The target was the bacterial flagellar biosynthesis protein FlgN.

Target sequence: MDRFIQELIDLIKEEEKVLSAFLNLLNLQKQYLLADEIEQFQSTTQRQDELVNEIKKLENKRIDKVREFASTEGLRDDEITLTHLIEVTLGDVSEELQTMKNNLSKLVEKIHRANRVNEMLIKRSLNFIQKSIDWMIDSSDFTSLYDPNGNTTRQTGTNVIVNKVL

Starting minibinder: MSKEIAKNAKTLVEALLENSENYLEVAKAVAIVYRALFGQYGDAAKIYEEEAKRFIEVLKKLIELLEKLIKEENL

A model of the two together, with the target as the first chain:
């Protein structure tokens, strides 16, 4: 029990660090989107992918730890949660687990909110691109570029594109 | 209007797609962490995951359209 709980605490601390780095990257991406610095925004995607892979590795380690402990105790994996461990532990260990649960929940909520802001900024940029595409499709200049001889197979997909993107 | 406008738009949409795909993977990882630690896969997280998947589909279709516009301009 005590060794398992300490190993779990150590893994959760590592996950918090990686999730915090991911939140910081989302906030940096927000600044690039606000400033229309698309090349700088794009340059963050490799670091973002590295953080995703780190989170996945830590999750696998945690899942393996929980399975080992559950097997030893004759429990199901889904019975061993942080909430359960808080309830069955006492004193400083229970308080530390409670603090970790609160910090992780707040961090994940901050990550969700930061991503929602970035999606809103991305959707705003896409809406502008979509209007530019609509103008190109409805323009006789676009038709002339395709077929200078006046072939009239003009597409009327303006409303379809707008509905699908927005 | 030119193929440069369409190419610039495609580059932007590709960058947005990469970001959305990476966040979808983090959202999945975070939801698994939530279930394992708290015993619950949150309904809000699952709804967000499905919304992200639909948004990714739309971005892929927009890339296909932009590729067609660029190809026809090159001809």
């Amino acid at each position: 029990m005590d060794r398992f709980i300490q190993e779990l605490i150590d893994l959760i601390k590592e996950e918090e660090k990686v999730l915090s780095a991911f939140l910081n990257l989302l906030n940096l991406q927000k600044q690039y989107l606000l400033a229309d610095e698309i090349e700088q925004f794009q340059s963050t995607t490799q670091r973002q992918d590295e953080l995703v892979n780190e989170i996945k590795k830590l999750e696998n380690k945690r899942i393996d730890k929980v399975r080992e402990f559950a097997s030893t105790e004759g429990l199901r994996d889904d019975e061993i949660t942080l909430t359960h461990l808080i309830e069955v532990t006492l004193g400083d260990v229970s308080e530390e687990l409670q603090t970790m649960k609160n910090n992780l929940s707040k961090l994940v909520e901050k990550i969700h909110r930061a991503n929602r802001v970035n999606e809103m900024l991305i959707k705003r940029s896409l809406n502008f691109i979509q209007k530019s595409i609509d103008w190109m499709i409805d323009s006789s200049d676009f038709t002339s570029l395709y077929d200078p001889n006046g072939n009239t197979t003009r597409q009327t997909g303006t409303n379809v594109i707008v509905n699908k993107v927005l | 209007m030119s193929k440069e406008i369409a190419k610039n738009a495609k580059t932007l949409v590709e960058a947005l797609l990469e970001n959305s795909e990476n966040y979808l993977e983090v959202a999945k990882a975070v939801a698994i962490v939530y279930r394992a630690l708290f015993g619950q896969y949150g309904d809000a997280a699952k709804i967000y995951e499905e919304e992200a998947k639909r948004f990714i589909e739309v971005l892929k279709k927009l890339i296909e359209l932009l590729e067609k516009l660029i190809k026809e301009e090159n001809l």

All structures and effects on binding described here came from computation rather than measurement.

The first mutant combined E18->R and A36->H in the binder's first helix with E51->R in its second. Predicted binding was improved. R18 kept the old contact with target T45 and added a salt bridge to target D49, an acidic neighbor that should suit arginine better than glutamate. A36 had hardly reached the target, whereas H36 hydrogen bonded to target R62 and rested against I63. R51 brought a like charge near target R116, so not every change looked helpful. All three substitutions entered the template, the best design so far, on which later mutants were built and against which they were judged.

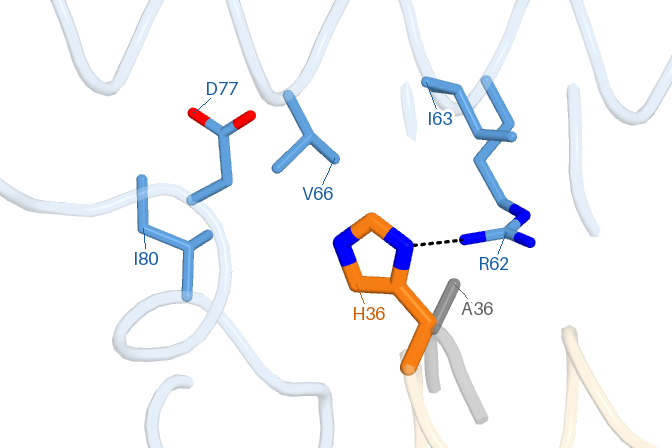
A36->H near target R62, I63 and I80, with the old side chain in gray, the new one in orange and target residues in blue. In every panel, a dashed line is a polar contact in that particular model; the description keeps to bonds found in a majority of the models.

With L62->Q in the second helix, predicted binding was unchanged. The leucine had only grazed target L126 and I133, and the glutamine made similarly faint contacts that extended to I129 and Q130. There was apparently little hydrophobic contact to lose, and the template kept L62.

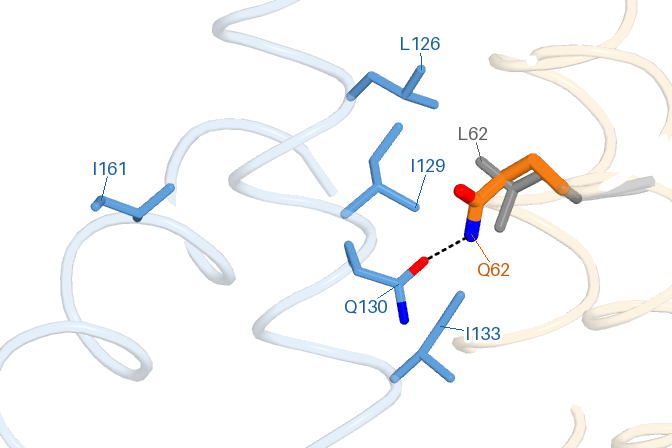
L62->Q beside target L126, I129, Q130 and I133.

The first-helix pair N22->S and F38->W was predicted to bind much more weakly and was dropped. The shorter serine still hydrogen bonded to target D49, but gave up the asparagine's bond to target Q48 and its contact with V52. W38 lay against target K101 and L104 as the phenylalanine had, and gained a backbone hydrogen bond to target T83. Either the lost reach at 22 or the extra bulk at 38 may have been responsible.

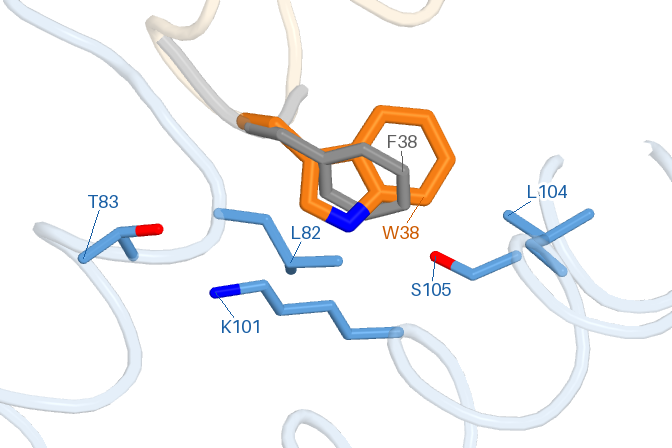
F38->W among target T83, K101 and L104.

V30->A, in the first helix, made no real difference to predicted binding. Alanine touched target V108 just as valine had, which suggests that valine's extra methyl groups contributed little. The template stayed as it was.

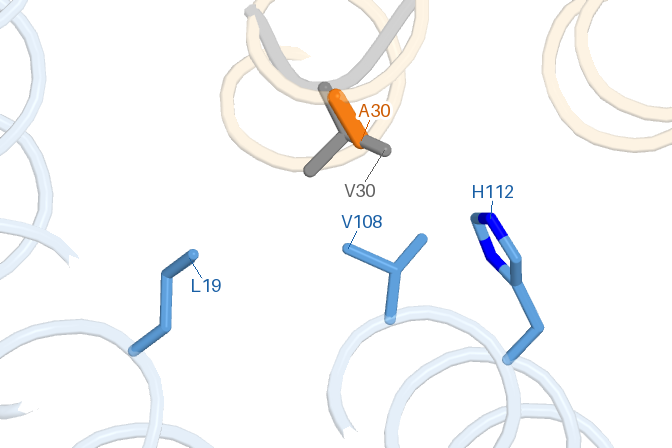
V30->A facing target L19, V108 and H112.

Y23->T and F55->L, one in each helix, together scored level with the template and were not adopted. T23 stayed against target N115 but lacked the tyrosine's hydrogen bond to target H112. F55 had spread over target E119, I122, K123, L126 and V165, of which L55 retained only I122. Binder Y48 gained a contact with target R116, but the contacts did not readily explain why the losses cost so little.

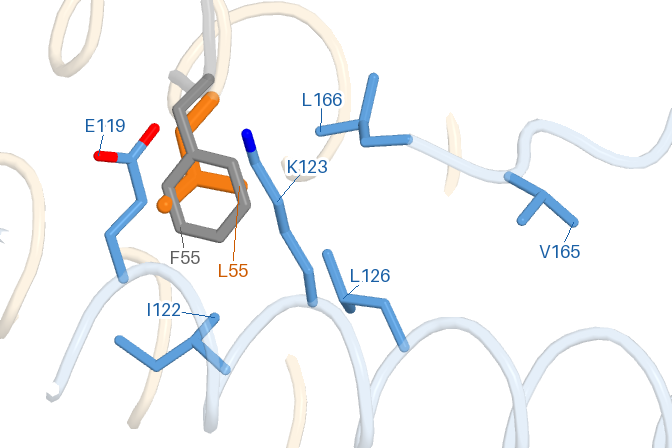
F55->L near target E119, I122, K123 and L126.

The mutant with L12->F and N19->V, both in the first helix, was expected to be a stronger binder. F12 kept the leucine's contacts with target I38 and I129 and also reached target F41. N19 had hydrogen bonded to target Q29 and Q48 while touching F41, and V19 traded those bonds for nonpolar contact with the same residues. More hydrophobic surface around the target's F41 ring plausibly helped, though neither substitution was tested alone. Both were carried forward.

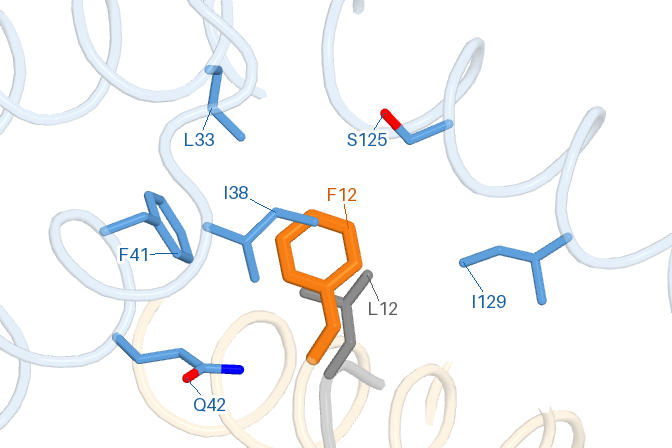
L12->F among target I38, F41 and I129.

Predicted binding was reduced by L37->A in the first helix together with Y48->F in the second. L37 had touched target I12 and L82, with its backbone hydrogen bonded to the backbone of target L82 and T83. Alanine retained only the side-chain contact with L82. F48 still lay against target H112 but, lacking a hydroxyl, lost the bond to target E109. Each substitution removed a plausible anchor, and neither was kept.

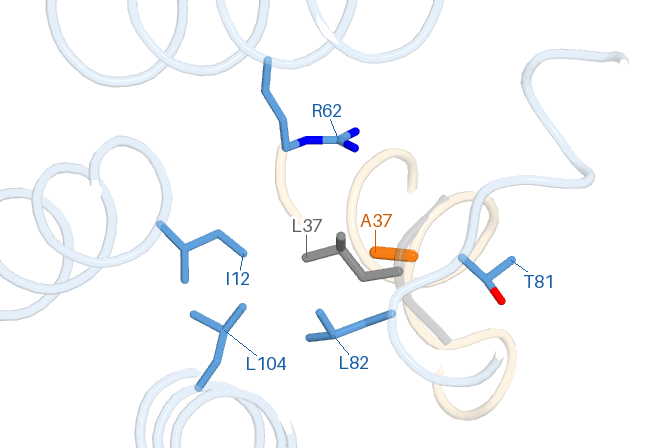
L37->A near target I12, L82 and L104.

A mutant carrying V26->N in the first helix, Y41->W in the connecting loop and R51->H in the second helix was far inferior by the score. N26 still met target F22, but presented a polar amide to an aromatic ring that should prefer valine. W41 had no stable contact to replace the tyrosine's hydrogen bond to target H112, and H51 only brushed target E119, against which arginine had rested. Binder N22 and Y23 also lost their bonds to target Q48 and H112, respectively. The damage could not be assigned to one substitution, and the template was retained.

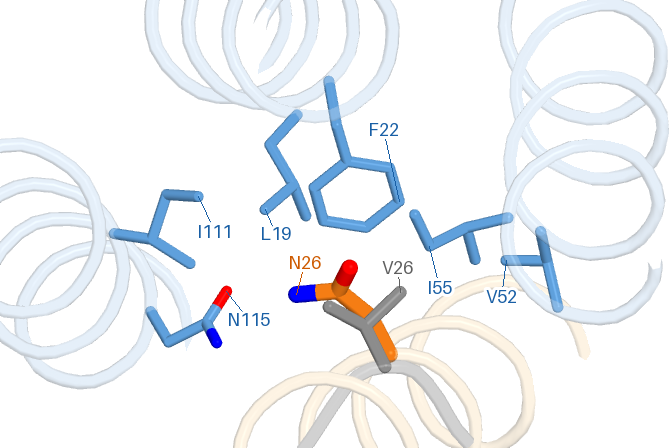
V26->N beside target L19, F22, V52 and I55.

V19->P with H36->Y, both in the first helix, left predicted binding about the same. Proline, which tends to disturb helices, kept the contact with target F41 but not those with Q29 and Q48. Y36 exchanged the histidine's hydrogen bond to target R62 for broader contact with target L8, R62, T81 and L82, plus a main-chain bond to L82. A gain at one site may have offset a loss at the other. The pair was not taken up.

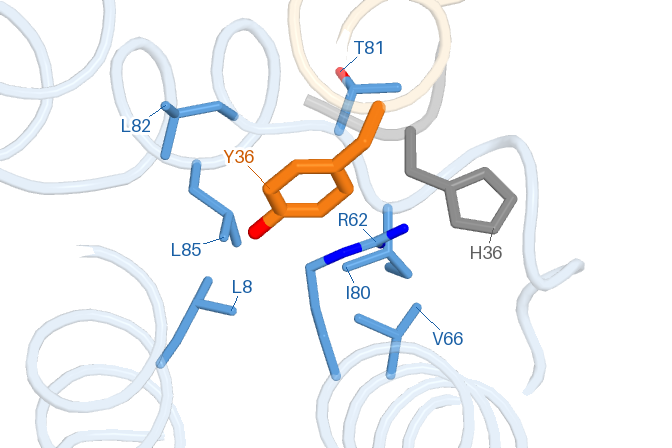
H36->Y among target L8, R62, T81 and L82.

V30->L on its own was predicted to bind more tightly. Where valine had reached only target V108, the longer leucine also met target L19 and I111, and nearby binder V33 came against target L104. Binder Y34 lost its interactions with target S105, evidently at a tolerable cost. Taken with the neutral alanine result, this suggested a hydrophobic hollow that neither smaller side chain could fill. L30 joined the template.

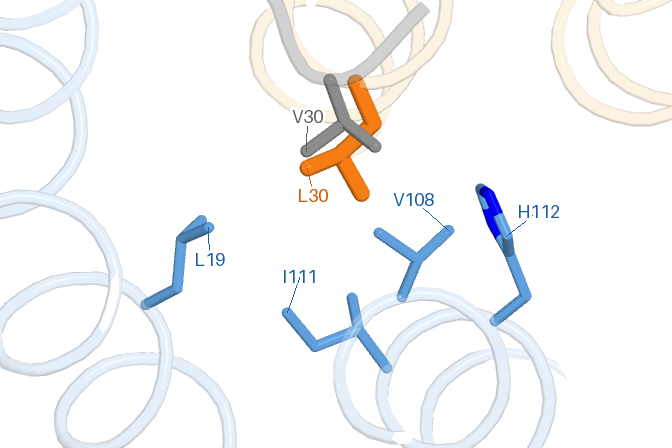
V30->L facing target L19, V108 and I111.

Predicted binding was much weaker with L37->M in the first helix and V58->T in the second. Methionine kept target I12 and L82 and added R62, but lost target L104 and the main-chain bond to T83. The more polar T58 touched target V165 instead of I161. Binder N22 again lost its bond to target Q48, and binder Y23 left target H112. As with alanine, replacing L37 coincided with a poorer result, although again in company with another substitution. Both changes were discarded.

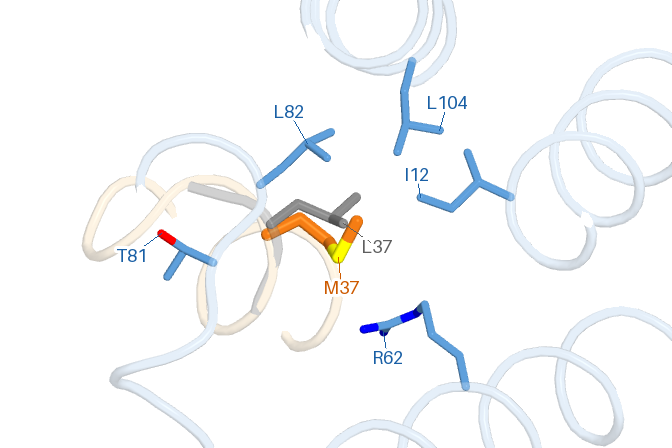
L37->M near target I12, R62, L82 and L104.

A29->V in the first helix, paired with F55->L in the second, was superior by the score. V29 kept the alanine's contact with target E59 and extended to target I55. L55 held on to target E119 and I122 while giving up K123 and L126. Elsewhere, binder H36 gained a hydrogen bond to the backbone of target I80 and a contact with T81, both in a loop. The added hydrophobic contact at 29 was a plausible source of the gain, but it was not isolated, and both substitutions passed into the template.

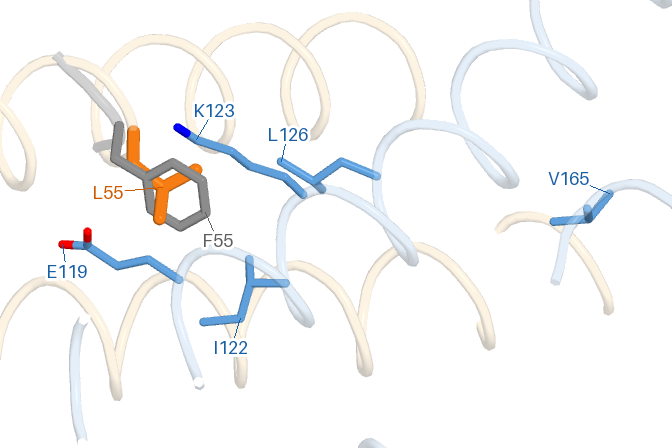
F55->L beside target E119, I122, K123 and L126.

Enlarging three side chains, with A27->L and V33->I in the first helix and A45->L in the second, reduced predicted binding. L27 and L45 made only faint contact around target H112, and I33 skimmed several target residues in place of valine's steady contact with L104. Binder Y23 moved off target H112 toward F22, L26 and Q29, while binder L30 lost target L19. The added bulk seemed to disturb existing contacts without supplying firm new ones, so the template stood.

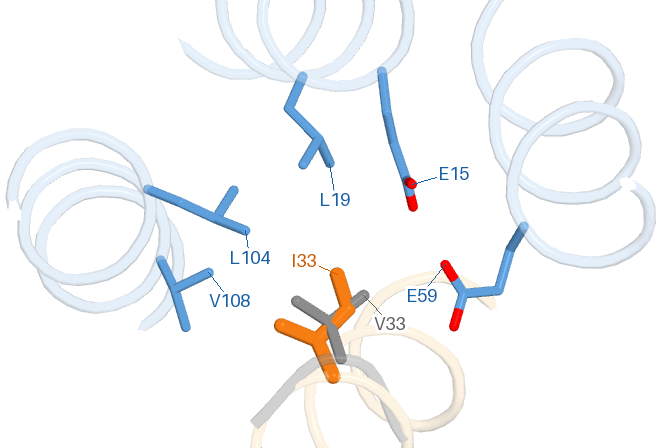
V33->I near target E15, L19, L104 and V108.

The single substitution Y23->D was expected to give a weaker binder and was not kept. Tyrosine had hydrogen bonded to target H112 and lain against H112 and N115, whereas aspartate lost these interactions and bonded to target Q48. Threonine here had been tolerated, albeit alongside F55->L in an earlier template, so the missing ring may not have been the whole explanation. Placing a charge near the target's hydrophobic F22 and I111 may have added to the cost.

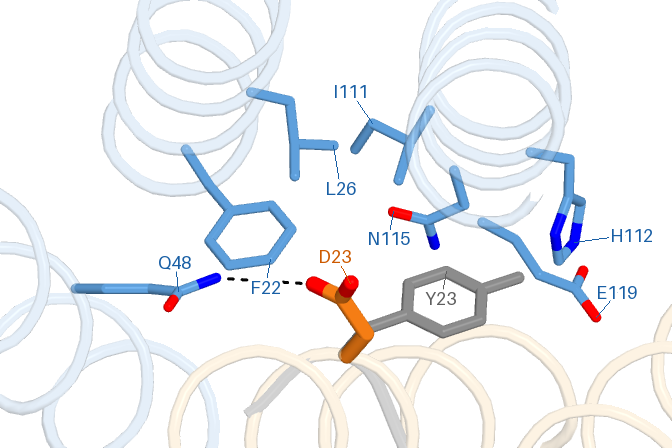
Y23->D among target F22, Q48, I111, H112 and N115.

F12->W with V26->N, both in the first helix, weakened predicted binding sharply, and the binder shifted on the target. F12 had nestled among target L33, I38, F41, S125 and I129. The larger tryptophan kept only I38 and I129 and picked up D36, as though it no longer fitted. N26 stayed beside target F22, but binder V19 lost target Q29 and Q48, and binder N22 lost target V52. Both mutants containing N26 had now fared much worse, which cast suspicion on it without clearing W12. The template was left alone.

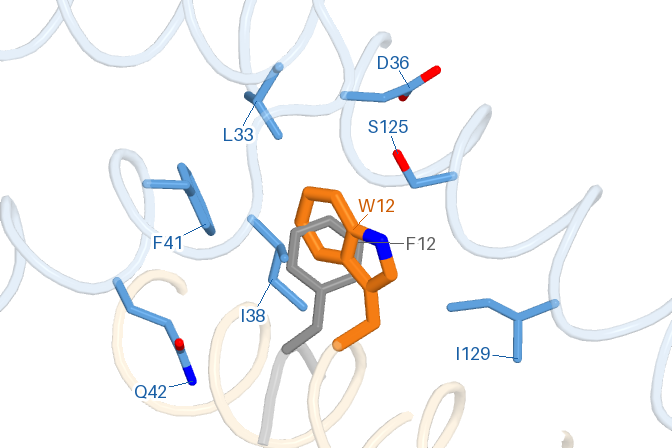
F12->W near target L33, D36, I38, F41 and I129.

Tested alone, A45->L in the second helix was inferior by the score. Alanine had made no lasting contact, and leucine did reach target H112. However, binder Y23 lost its hydrogen bond and contact with that histidine and turned toward target F22, L26 and Q29, just as in the triple mutant containing L45. Binder V19 also lost target Q48. The leucine probably competed with Y23 for space, and A45 was retained.

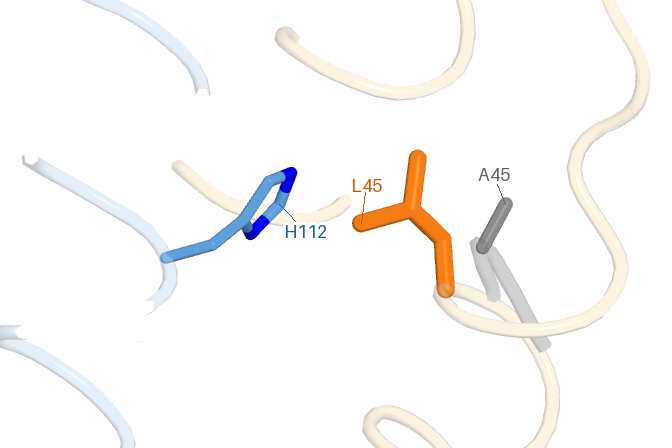
A45->L next to target H112.

L75->Q, at the binder's C terminus, had no appreciable effect on predicted binding. Neither side chain made steady contact with the target, and the substitution was not adopted.

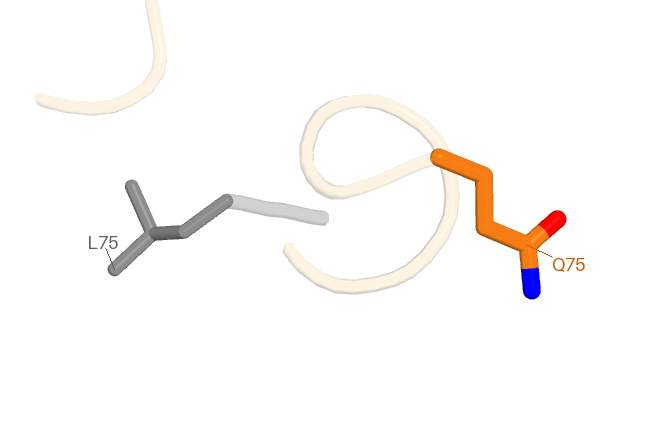
L75->Q, with the old binder laid onto the new pose and no target residue close enough to be drawn.

For S2->R, at the start of the first helix, predicted binding was also unchanged. Serine had no stable partner, while arginine touched target S139 and hydrogen bonded to it, including to its backbone. Binder I5 gained a contact with target M136. Such bonds at the edge of an interface may do little more than replace bonds to water, and the template kept S2.

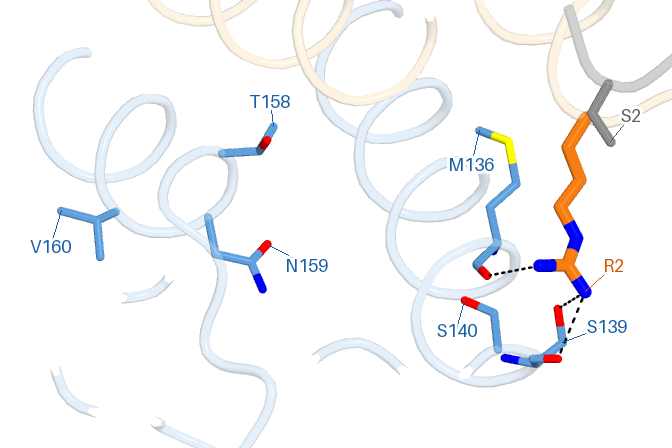
S2->R near target M136, S139 and S140.

The best design overall was therefore the template carrying L12->F, E18->R, N19->V, A29->V, V30->L, A36->H, E51->R and F55->L. It was predicted to bind much more tightly than the starting minibinder, and its interface was modelled with confidence.

Final minibinder: MSKEIAKNAKTFVEALLRVSENYLEVAKVLAIVYRHLFGQYGDAAKIYEERAKRLIEVLKKLIELLEKLIKEENL

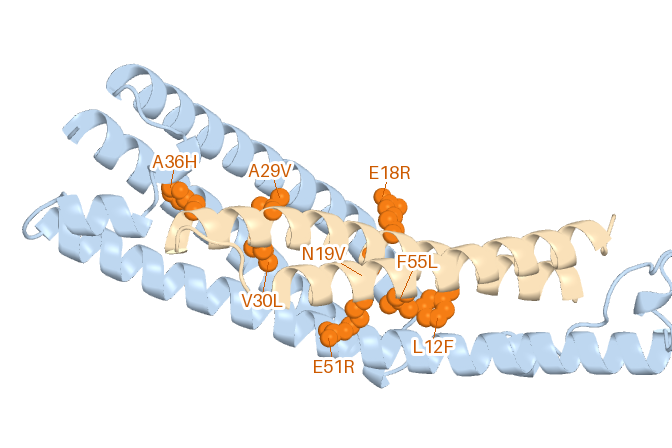
The final complex, with the target in pale blue, the binder in pale orange and the side chains that differ from the start as orange spheres.

The predictions favored a binder whose first helix laid well-fitted hydrophobic side chains along FlgN: phenylalanine at 12 and valine at 19 around target F41, valine at 26 against target F22, and valine at 29 against target I55. Leucine at 30, reaching target L19, V108 and I111, was the only improvement traced to a single substitution. Near the end of that helix, the favored arrangement had H36 bonded to target R62 and the I80 backbone, and L37 against target L82 and L104 with a main-chain bond to T83. Leucines of the second helix covered target I122, L126, I129 and I133, though position 62 tolerated glutamine.

The favored polar contacts were binder R18 with target D49, binder N22 with target Q48 and D49, and binder Y23 with target H112, with a small residue at binder position 45 to leave the tyrosine room. The predictions argued directly against aspartate at 23 and leucine at 45. Less certainly, because these came only in combinations, they argued against asparagine at 26, serine at 22, tryptophan at 12 or 38, and replacing L37. The substitutions tried at the binder's ends brought no predicted benefit.